# Fitting a minibinder to a C2 domain-containing protein

The target, from *Emiliania huxleyi*: MADLSDVVGAEIDLTVISGRGLIPKDGGFGFGARTSDPYVAIAAVLPAARSGRGGHCEELGRTAVIAKNLNPRWDQAFKFHLHGRRFRGDMLLRLRVWDSDAMSADDPMGEAVVPVGDLLGGQVIERWYAVRPYAGCKKASGDLQLRISAVLRTALSVSSHQSVRLPHGVLGVGATW

The starting 70-residue minibinder: GLEKYRPAIYRLAREAIDQIDAKEILDVEVDVIPLKNGTVDFIVYIEYRDLKGKVRTKQAYYNIPEGEIQ

Structure prediction before any mutation:
């Protein structure tokens, strides 16, 4: 197992396999069963203070839309390279499920959250993750089936990371610092 | 120290700058991270003014085996 203090980045393989029991949405009133046109939006989240200040969210990708299906099967694979200032060991993968609407804004269906720290063992994890409500999405249901693994980028030592600021006027003349 | 990487730092920074459509380069910072697998990460952070005058940032990533660094 890699030393977590030395991890400076990750290559993440994520397959969004399927959803089950997802919440139906509609644009108006109705009776009986409804449906949704779900897709999954994937983001990397660097947590911030409780007020949200200092946090960062980077959109990574999204699945195709599957029309009228509360138990969709996407089988869509993604590879993400997270390194430098885009990576922190306490970051989260956030998977938000949306109901696609051609005529108006998409409706939120909930979110699943995967701490990147859970991936640091190097094993392929395949499991169901609960789709939960969040601020701006009061009702959610169901689960997402995800397959996830990470390949870690490990520094030689904690102190080996060094930064240099280059004189911007000098870059054009071939001189070094 | 960073002295042995200095030519690579300048070369990669210039390469990264050449990949953006910038009116003006405002700041360039390079992280140098030797890795356990015998390679070195060079991460170039560029703050620049785009062609419309808006300030933007970009990160360019390079991973080079230690023996190939020039």
């Amino acid at each position: 197992m890699a030393d977590l203090s030395d991890v400076v980045g990750a290559e993440i393989d994520l397959t969004v396999i399927s959803g089950r029991g997802l919440i139906p949405k509609d644009g108006g009133f109705g009776f009986g069963a409804r449906t949704s046109d779900p897709y999954v939006a994937i983001a990397a989240v660097l947590p911030a203070a409780r007020s949200g200040r200092g946090g960062h969210c980077e959109e990574l990708g999204r699945t195709a839309v599957i029309a009228k299906n509360l138990n969709p099967r996407w089988d869509q694979a993604f590879k993400f390279h997270l390194h430098g200032r885009r990576f922190r060991g306490d970051m989260l993968l956030r998977l938000r499920v949306w109901d696609s609407d051609a005529m108006s804004a998409d409706d939120p269906m909930g979110e699943a959250v995967v701490p990147v720290g859970d991936l640091l063992g190097g094993q392929v994890i395949e499991r169901w993750y609960a789709v939960r409500p969040y601020a701006g999405c009061k009702k959610a249901s169901g689960d997402l089936q995800l397959r996830i693994s990470a390949v870690l980028r490990t520094a030689l030592s904690v102190s080996s990371h060094q930064s240099v600021r280059l004189p911007h006027g000098v870059l054009g003349v071939g001189a070094t610092w | 120290g960073l002295e042995k990487y200095r030519p690579a730092i300048y070369r990669l920074a210039r390469e990264a700058i050449d990949q953006i459509d910038a009116k003006e380069i405002l700041d360039v910072e390079v992280d140098v991270i030797p890795l356990k697998n015998g390679t070195v990460d060079f991460i170039v952070y560029i703050e620049y003014r785009d062609l419309k005058g808006k300030v933007r940032t970009k990160q360019a990533y390079y991973n080079i085996p230690e023996g190939e660094i020039q």

The binder's first strand pairs, backbone to backbone, with a target stretch running from Thr154 to Leu166. Its first helix rests on target Val164, Leu166 and Leu171, while its other strands reach target His83, Arg85, Arg86 and Arg153.

All structures and outcomes here are computed, and none is measured. Each round makes substitutions in the template, the best design so far.

## The helix tip and the pairing strand

Problem 1. Binder Leu2, at the start of the helix, lies against target Gln162 and Val164. What does L2A do?

Solution. Predicted affinity is higher, and L2A enters the template. Ala2 gives up Val164 but still touches Gln162, now with a backbone hydrogen bond, and binder Ile17 gains target Leu171. A smaller side chain may let the helix settle more comfortably.

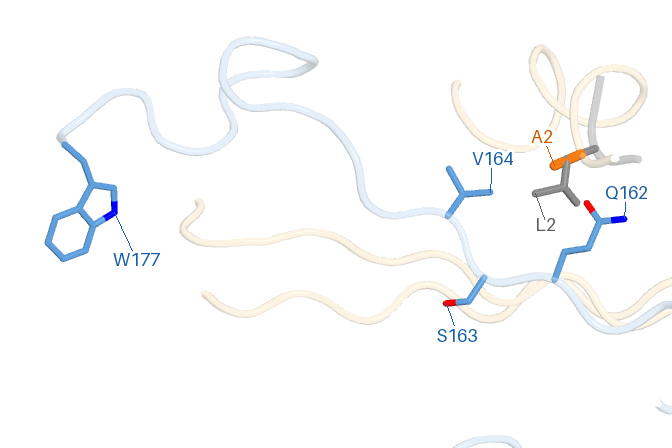
L2A near target Gln162 and Val164, with the old side chain gray, the new one orange and target residues blue. Each close-up shows one of several predicted models, with close polar atoms joined by dashes; the text goes by what most predictions agree on, which may be fewer bonds.

Problem 2. Binder Ala2 contacts target Gln162, and binder Leu35 rests on target Arg153. How does A2L + L35Y fare?

Solution. It is far less likely to bind, by the model, and the template stands. No reliable pose emerges, so contacts cannot explain the loss or divide it between the substitutions.

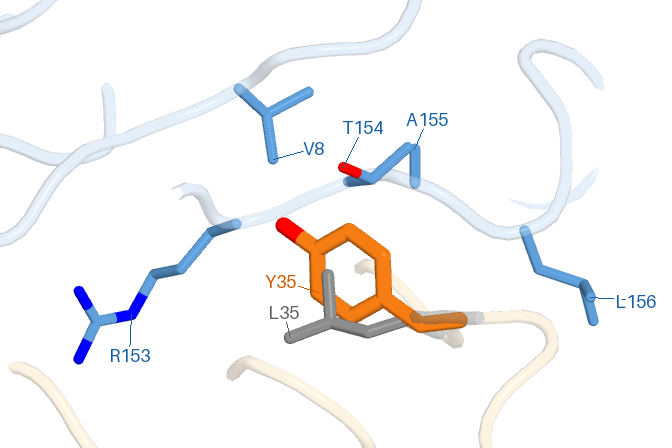
L35Y laid onto the earlier pose, near target Arg153 and Leu156.

Problem 3. Binder Val30 pairs with the backbone of target Val164. What follows from V30I?

Solution. Predicted affinity is about the same, so Val30 stays. Ile30 preserves the pairing and reaches target Leu166. The extra carbon apparently fits without adding much.

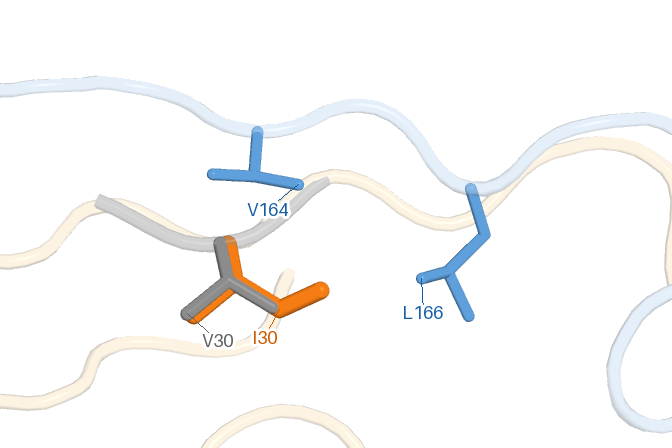
V30I beside target Val164 and Leu166.

Problem 4. Binder Pro34 pairs with target Leu156 and touches Ser160. Binder Gln59 hydrogen-bonds to target His83 and lies against Arg86. What about P34I + Q59D?

Solution. The pair is predicted to bind worse and is dropped. Ile34 pairs with target Ser159 and Ser160 instead. Asp59 forms a salt bridge with target Arg86, but loses the His83 bonds and sits near target Glu58. Repulsion between these acids may contribute, though neither substitution is isolated.

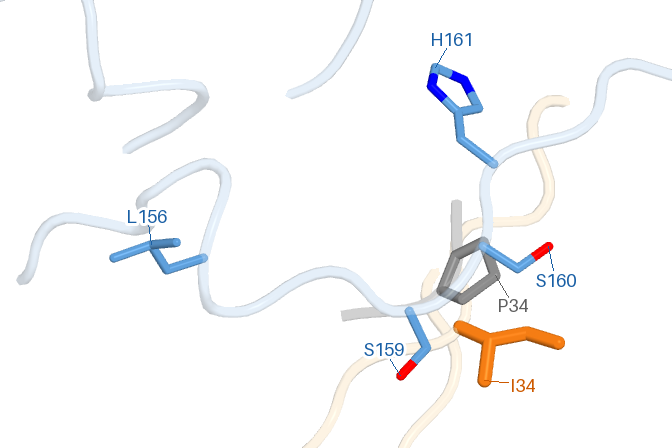
P34I with target Leu156, Ser159 and Ser160.

Problem 5. Binder Ala2 hydrogen-bonds to target Gln162, while binder Glu47 has no lasting target contact. What is the effect of A2L + E47K?

Solution. This is computed to be unfavorable, leaving the template unchanged. Leu2 regains target Val164 but loses the Gln162 hydrogen bond, and Lys47 finds no steady partner. Undoing round 1 plausibly explains the loss, although the charge reversal could also matter.

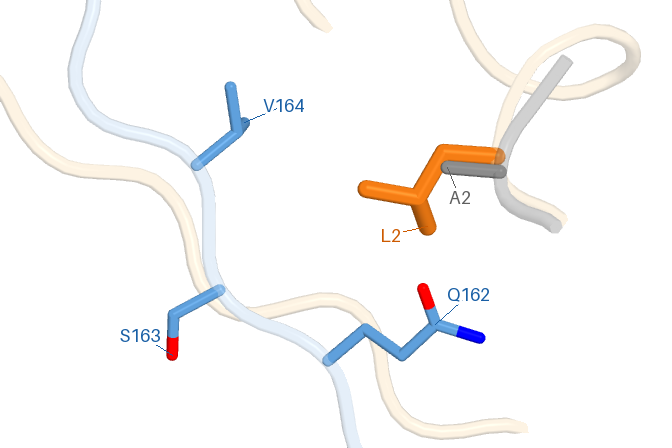
A2L next to target Gln162 and Val164.

## The sheet and its polar neighbors

Problem 6. Binder Val32 pairs with target Gln162, and binder Asp41 only grazes target Arg153. What happens with V32H + D41E?

Solution. The substitutions are predicted to destabilize the complex and are discarded. His32 keeps the pairing and leans on Gln162, while the longer Glu41 hydrogen-bonds to target His83. However, binder Gln59 loses its bond to the His83 backbone, and binder Tyr61 its bond to Arg153. The new contacts may be displacing better ones.

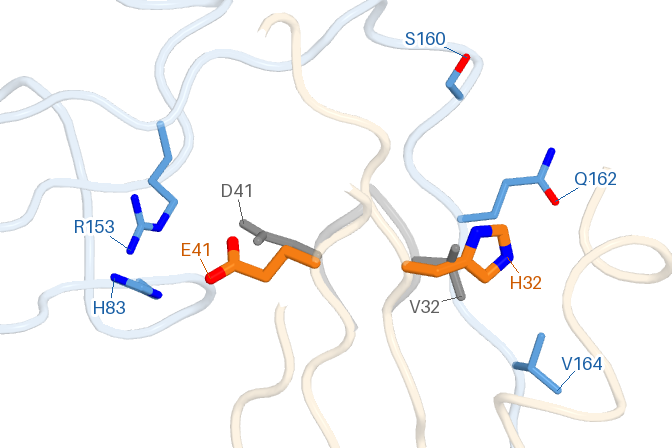
V32H + D41E among target His83, Arg153 and Gln162.

Problem 7. Binder Asn63, on the third strand, makes no persistent target contact. How does N63L compare?

Solution. Predicted affinity is lower, so Asn63 remains. Leu63 lies against target Arg153, and the same two hydrogen bonds from binder Gln59 and Tyr61 disappear. In this pose, the added nonpolar contact seems not to repay the disturbance.

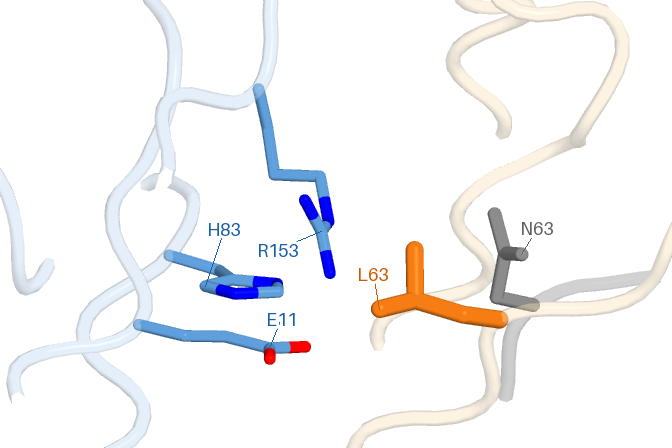
N63L near target His83 and Arg153.

Problem 8. Binder Leu35 touches target Arg153, whereas Gly67, in a binder loop, has no regular partner. What does L35Y + G67S do?

Solution. The variant is less likely to bind, by the model, and is set aside. Tyr35 touches target Arg153 and Val158, and Ser67 stays unengaged. The pose shifts, and binder Pro34 loses its pairing with target Leu156. The ring may be too bulky here, which would fit round 2, but tyrosine is never tested alone.

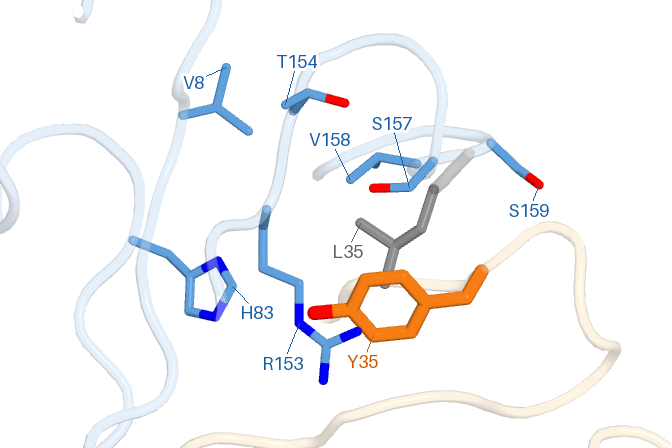
L35Y beside target Arg153 and Val158.

## Along the pairing strand and across the sheet

Problem 9. Binder Asp27 forms a salt bridge with target Arg165. Binder Val28 pairs with target Leu166 and nestles against it and Val173. What comes of D27V + V28A?

Solution. The design is predicted to bind worse, and the template holds. Val27 touches Arg165 but cannot balance its charge, and Ala28 retains only the backbone pairing. The pose moves, and binder Glu29 also loses its Arg165 salt bridge. Both lost charge pairing and thinner nonpolar packing are plausible causes.

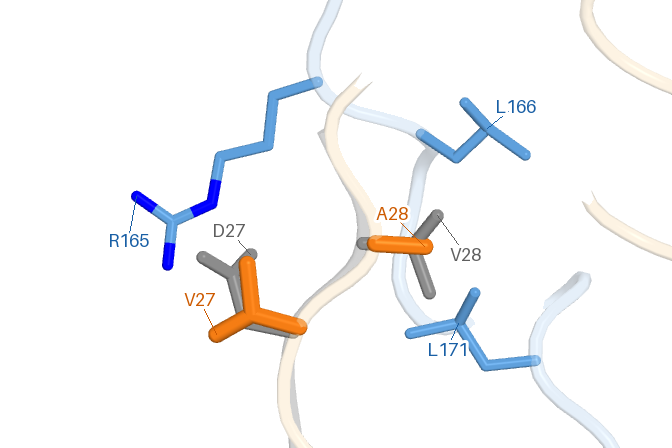
D27V + V28A near target Arg165 and Leu166, with the old binder laid onto the new pose.

Problem 10. Binder Pro34 pairs with target Leu156, and binder Ile43 touches target Gly84. How does P34V + I43V fare?

Solution. Together they are predicted to stabilize the complex, and both join the template. The pose shifts: Val34 pairs with target Ser159 and Ser160, and Val43 meets target His81. Binder Glu29 gains a salt bridge with target Arg86, and binder Asp31 a hydrogen bond to target His161.

Unlike proline, valine has a backbone NH to offer a neighboring strand, which may help. Yet Ile34 makes the same pairing in the unfavorable round 4, so that pairing is no guarantee, and neither substitution earns sole credit.

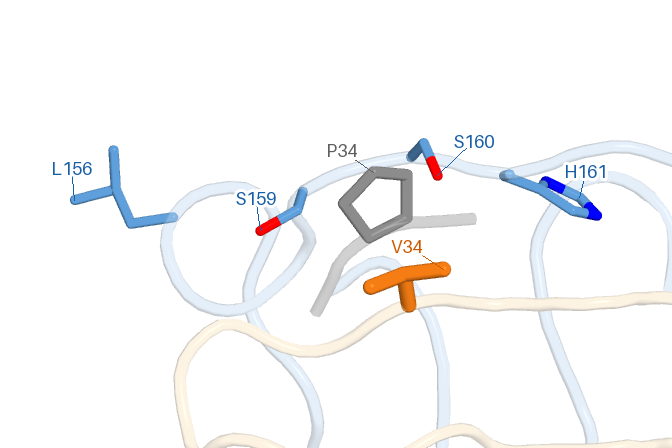
P34V with target Leu156, Ser159 and Ser160.

Problem 11. Binder Ile25 touches target Val173 and pairs with Gly174. Binder Tyr61 now lies against target Glu11, Lys79 and His81. What about I25L + Y61N?

Solution. Predicted affinity falls, and neither is kept. Leu25 loses both contacts and only brushes target His168. Asn61 hydrogen-bonds to target His81 and the Lys79 backbone, but covers less surface than the ring. Either a loosened strand end or lost aromatic packing could be responsible.

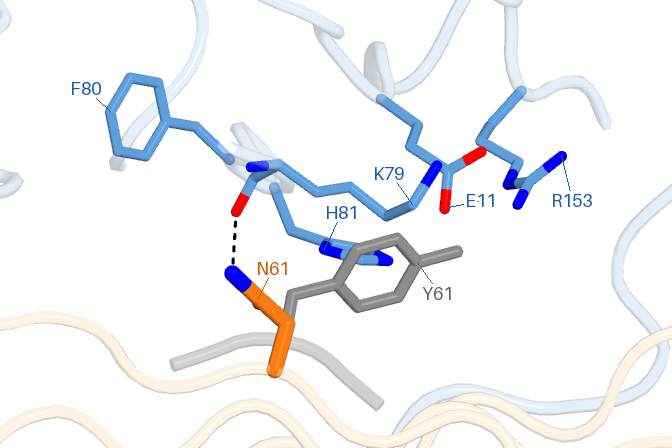
Y61N facing target Glu11, Lys79 and His81.

## Around target His161 and the adjoining surface

Problem 12. Binder Gly1 scarcely reaches target Gln162. What does G1L do?

Solution. The computed effect is about neutral, so Gly1 stays. Leu1 spreads over target Ser160, His161 and Gln162, while binder Ala2 loses its packing on Gln162 and binder Ile9 leaves target Val164. Gains and losses seem to cancel.

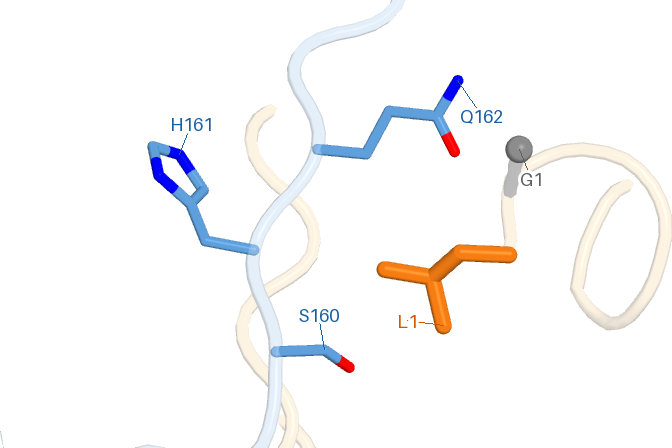
G1L alongside target Ser160, His161 and Gln162.

Problem 13. Binder Asp31 hydrogen-bonds to target His161 and Ser163. What follows from D31Q?

Solution. The substitution is computed to be unfavorable and is not adopted. Gln31 keeps the His161 bond but loses Ser163, which bonds to binder Glu29 instead. A short, negative side chain probably suits this spot, with target Arg86 nearby.

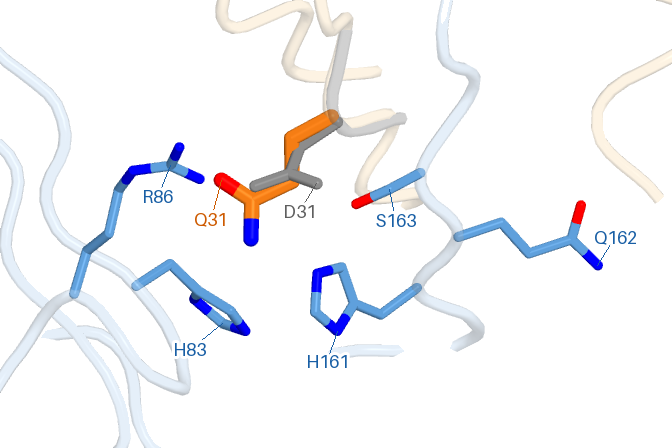
D31Q near target Arg86, His161 and Ser163.

Problem 14. Binder Val30 pairs with target Val164, and binder Asn63 still lacks a steady partner. What happens with V30I + N63L?

Solution. The combination is predicted to bind better and becomes the template. Ile30 again reaches target Leu166, but Leu63 now rests on target His81, and binder Asp41 gains contact with target Arg153. On the earlier template, V30I alone is neutral and N63L alone unfavorable. The shift in round 10 may have given leucine a better partner, though the two substitutions are not separated in this pose.

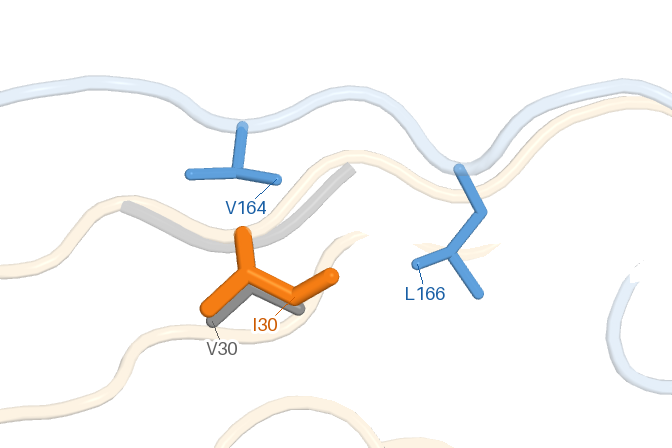
V30I against target Val164 and Leu166.

Problem 15. Binder Ile33 sits among target His83, Val158 and His161. Binder Lys36 runs along target Leu156 to Ser159, pairing with Ser157. How does I33W + K36W compare?

Solution. Predicted affinity is far lower, and both are rejected. Trp33 adds target Val8, Gly84 and a hydrogen bond to His83, while Trp36 keeps the Ser157 pairing. Binder Asp31, however, loses its hydrogen bond to target His161 and its salt bridge with Arg86. The large rings may crowd this polar network despite the contacts they add.

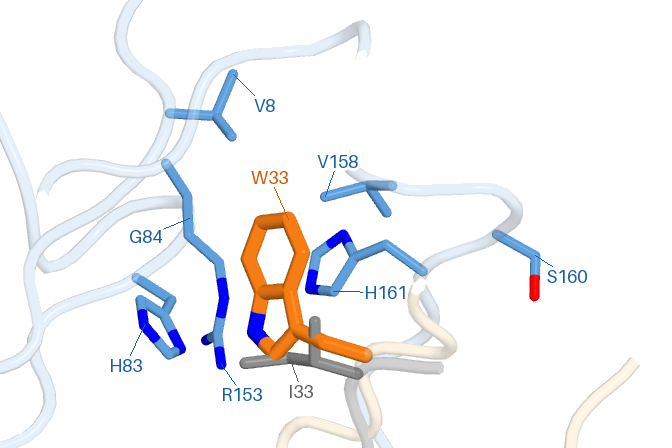
I33W among target His83, Val158 and His161.

## What the target wants

The best design carries L2A + V30I + P34V + I43V + N63L. It is predicted to bind far better than the start, with a confidently modelled interface.

Its sequence: GAEKYRPAIYRLAREAIDQIDAKEILDVEIDVIVLKNGTVDFVVYIEYRDLKGKVRTKQAYYLIPEGEIQ

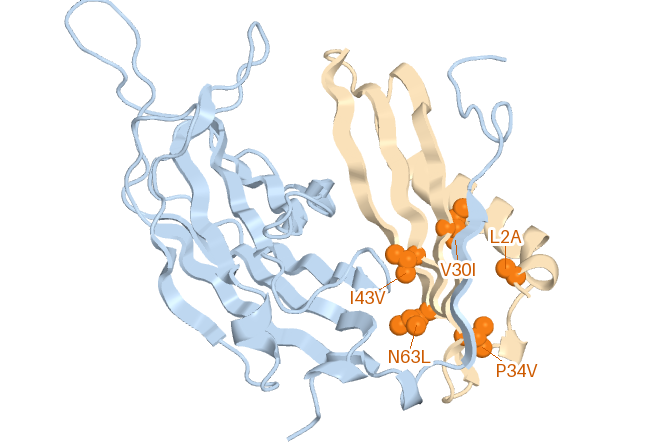
The whole final complex, with the target pale blue, the binder pale orange and side chains that differ from the start as orange spheres.

The predictions favor a continuous backbone pairing, through binder positions 25, 28, 30, 32, 34 and 36, with the target stretch from Ser157 to Gly174. Branched nonpolar side chains at 25, 28 and 30, helped by binder Tyr10 and Ile17, cover target Leu166, Val170, Leu171 and Val173. Acids at binder 27, 29 and 31 complement target Arg85, Arg86 and Arg165, with Asp31 also bonding to target His161 and Ser163.

The models also prefer alanine to leucine at binder position 2. They favor Val34 together with Val43, in a pose where binder Val43, Tyr61 and Leu63 gather on target His81.

They argue against removing the strand's acids or trimming its nonpolar cover, against an acid near target Glu58, and against large rings at binder 33, 35 and 36. Most of these cautions come from paired substitutions and remain tentative. Added contacts appear most useful when the existing pairing and polar network survive.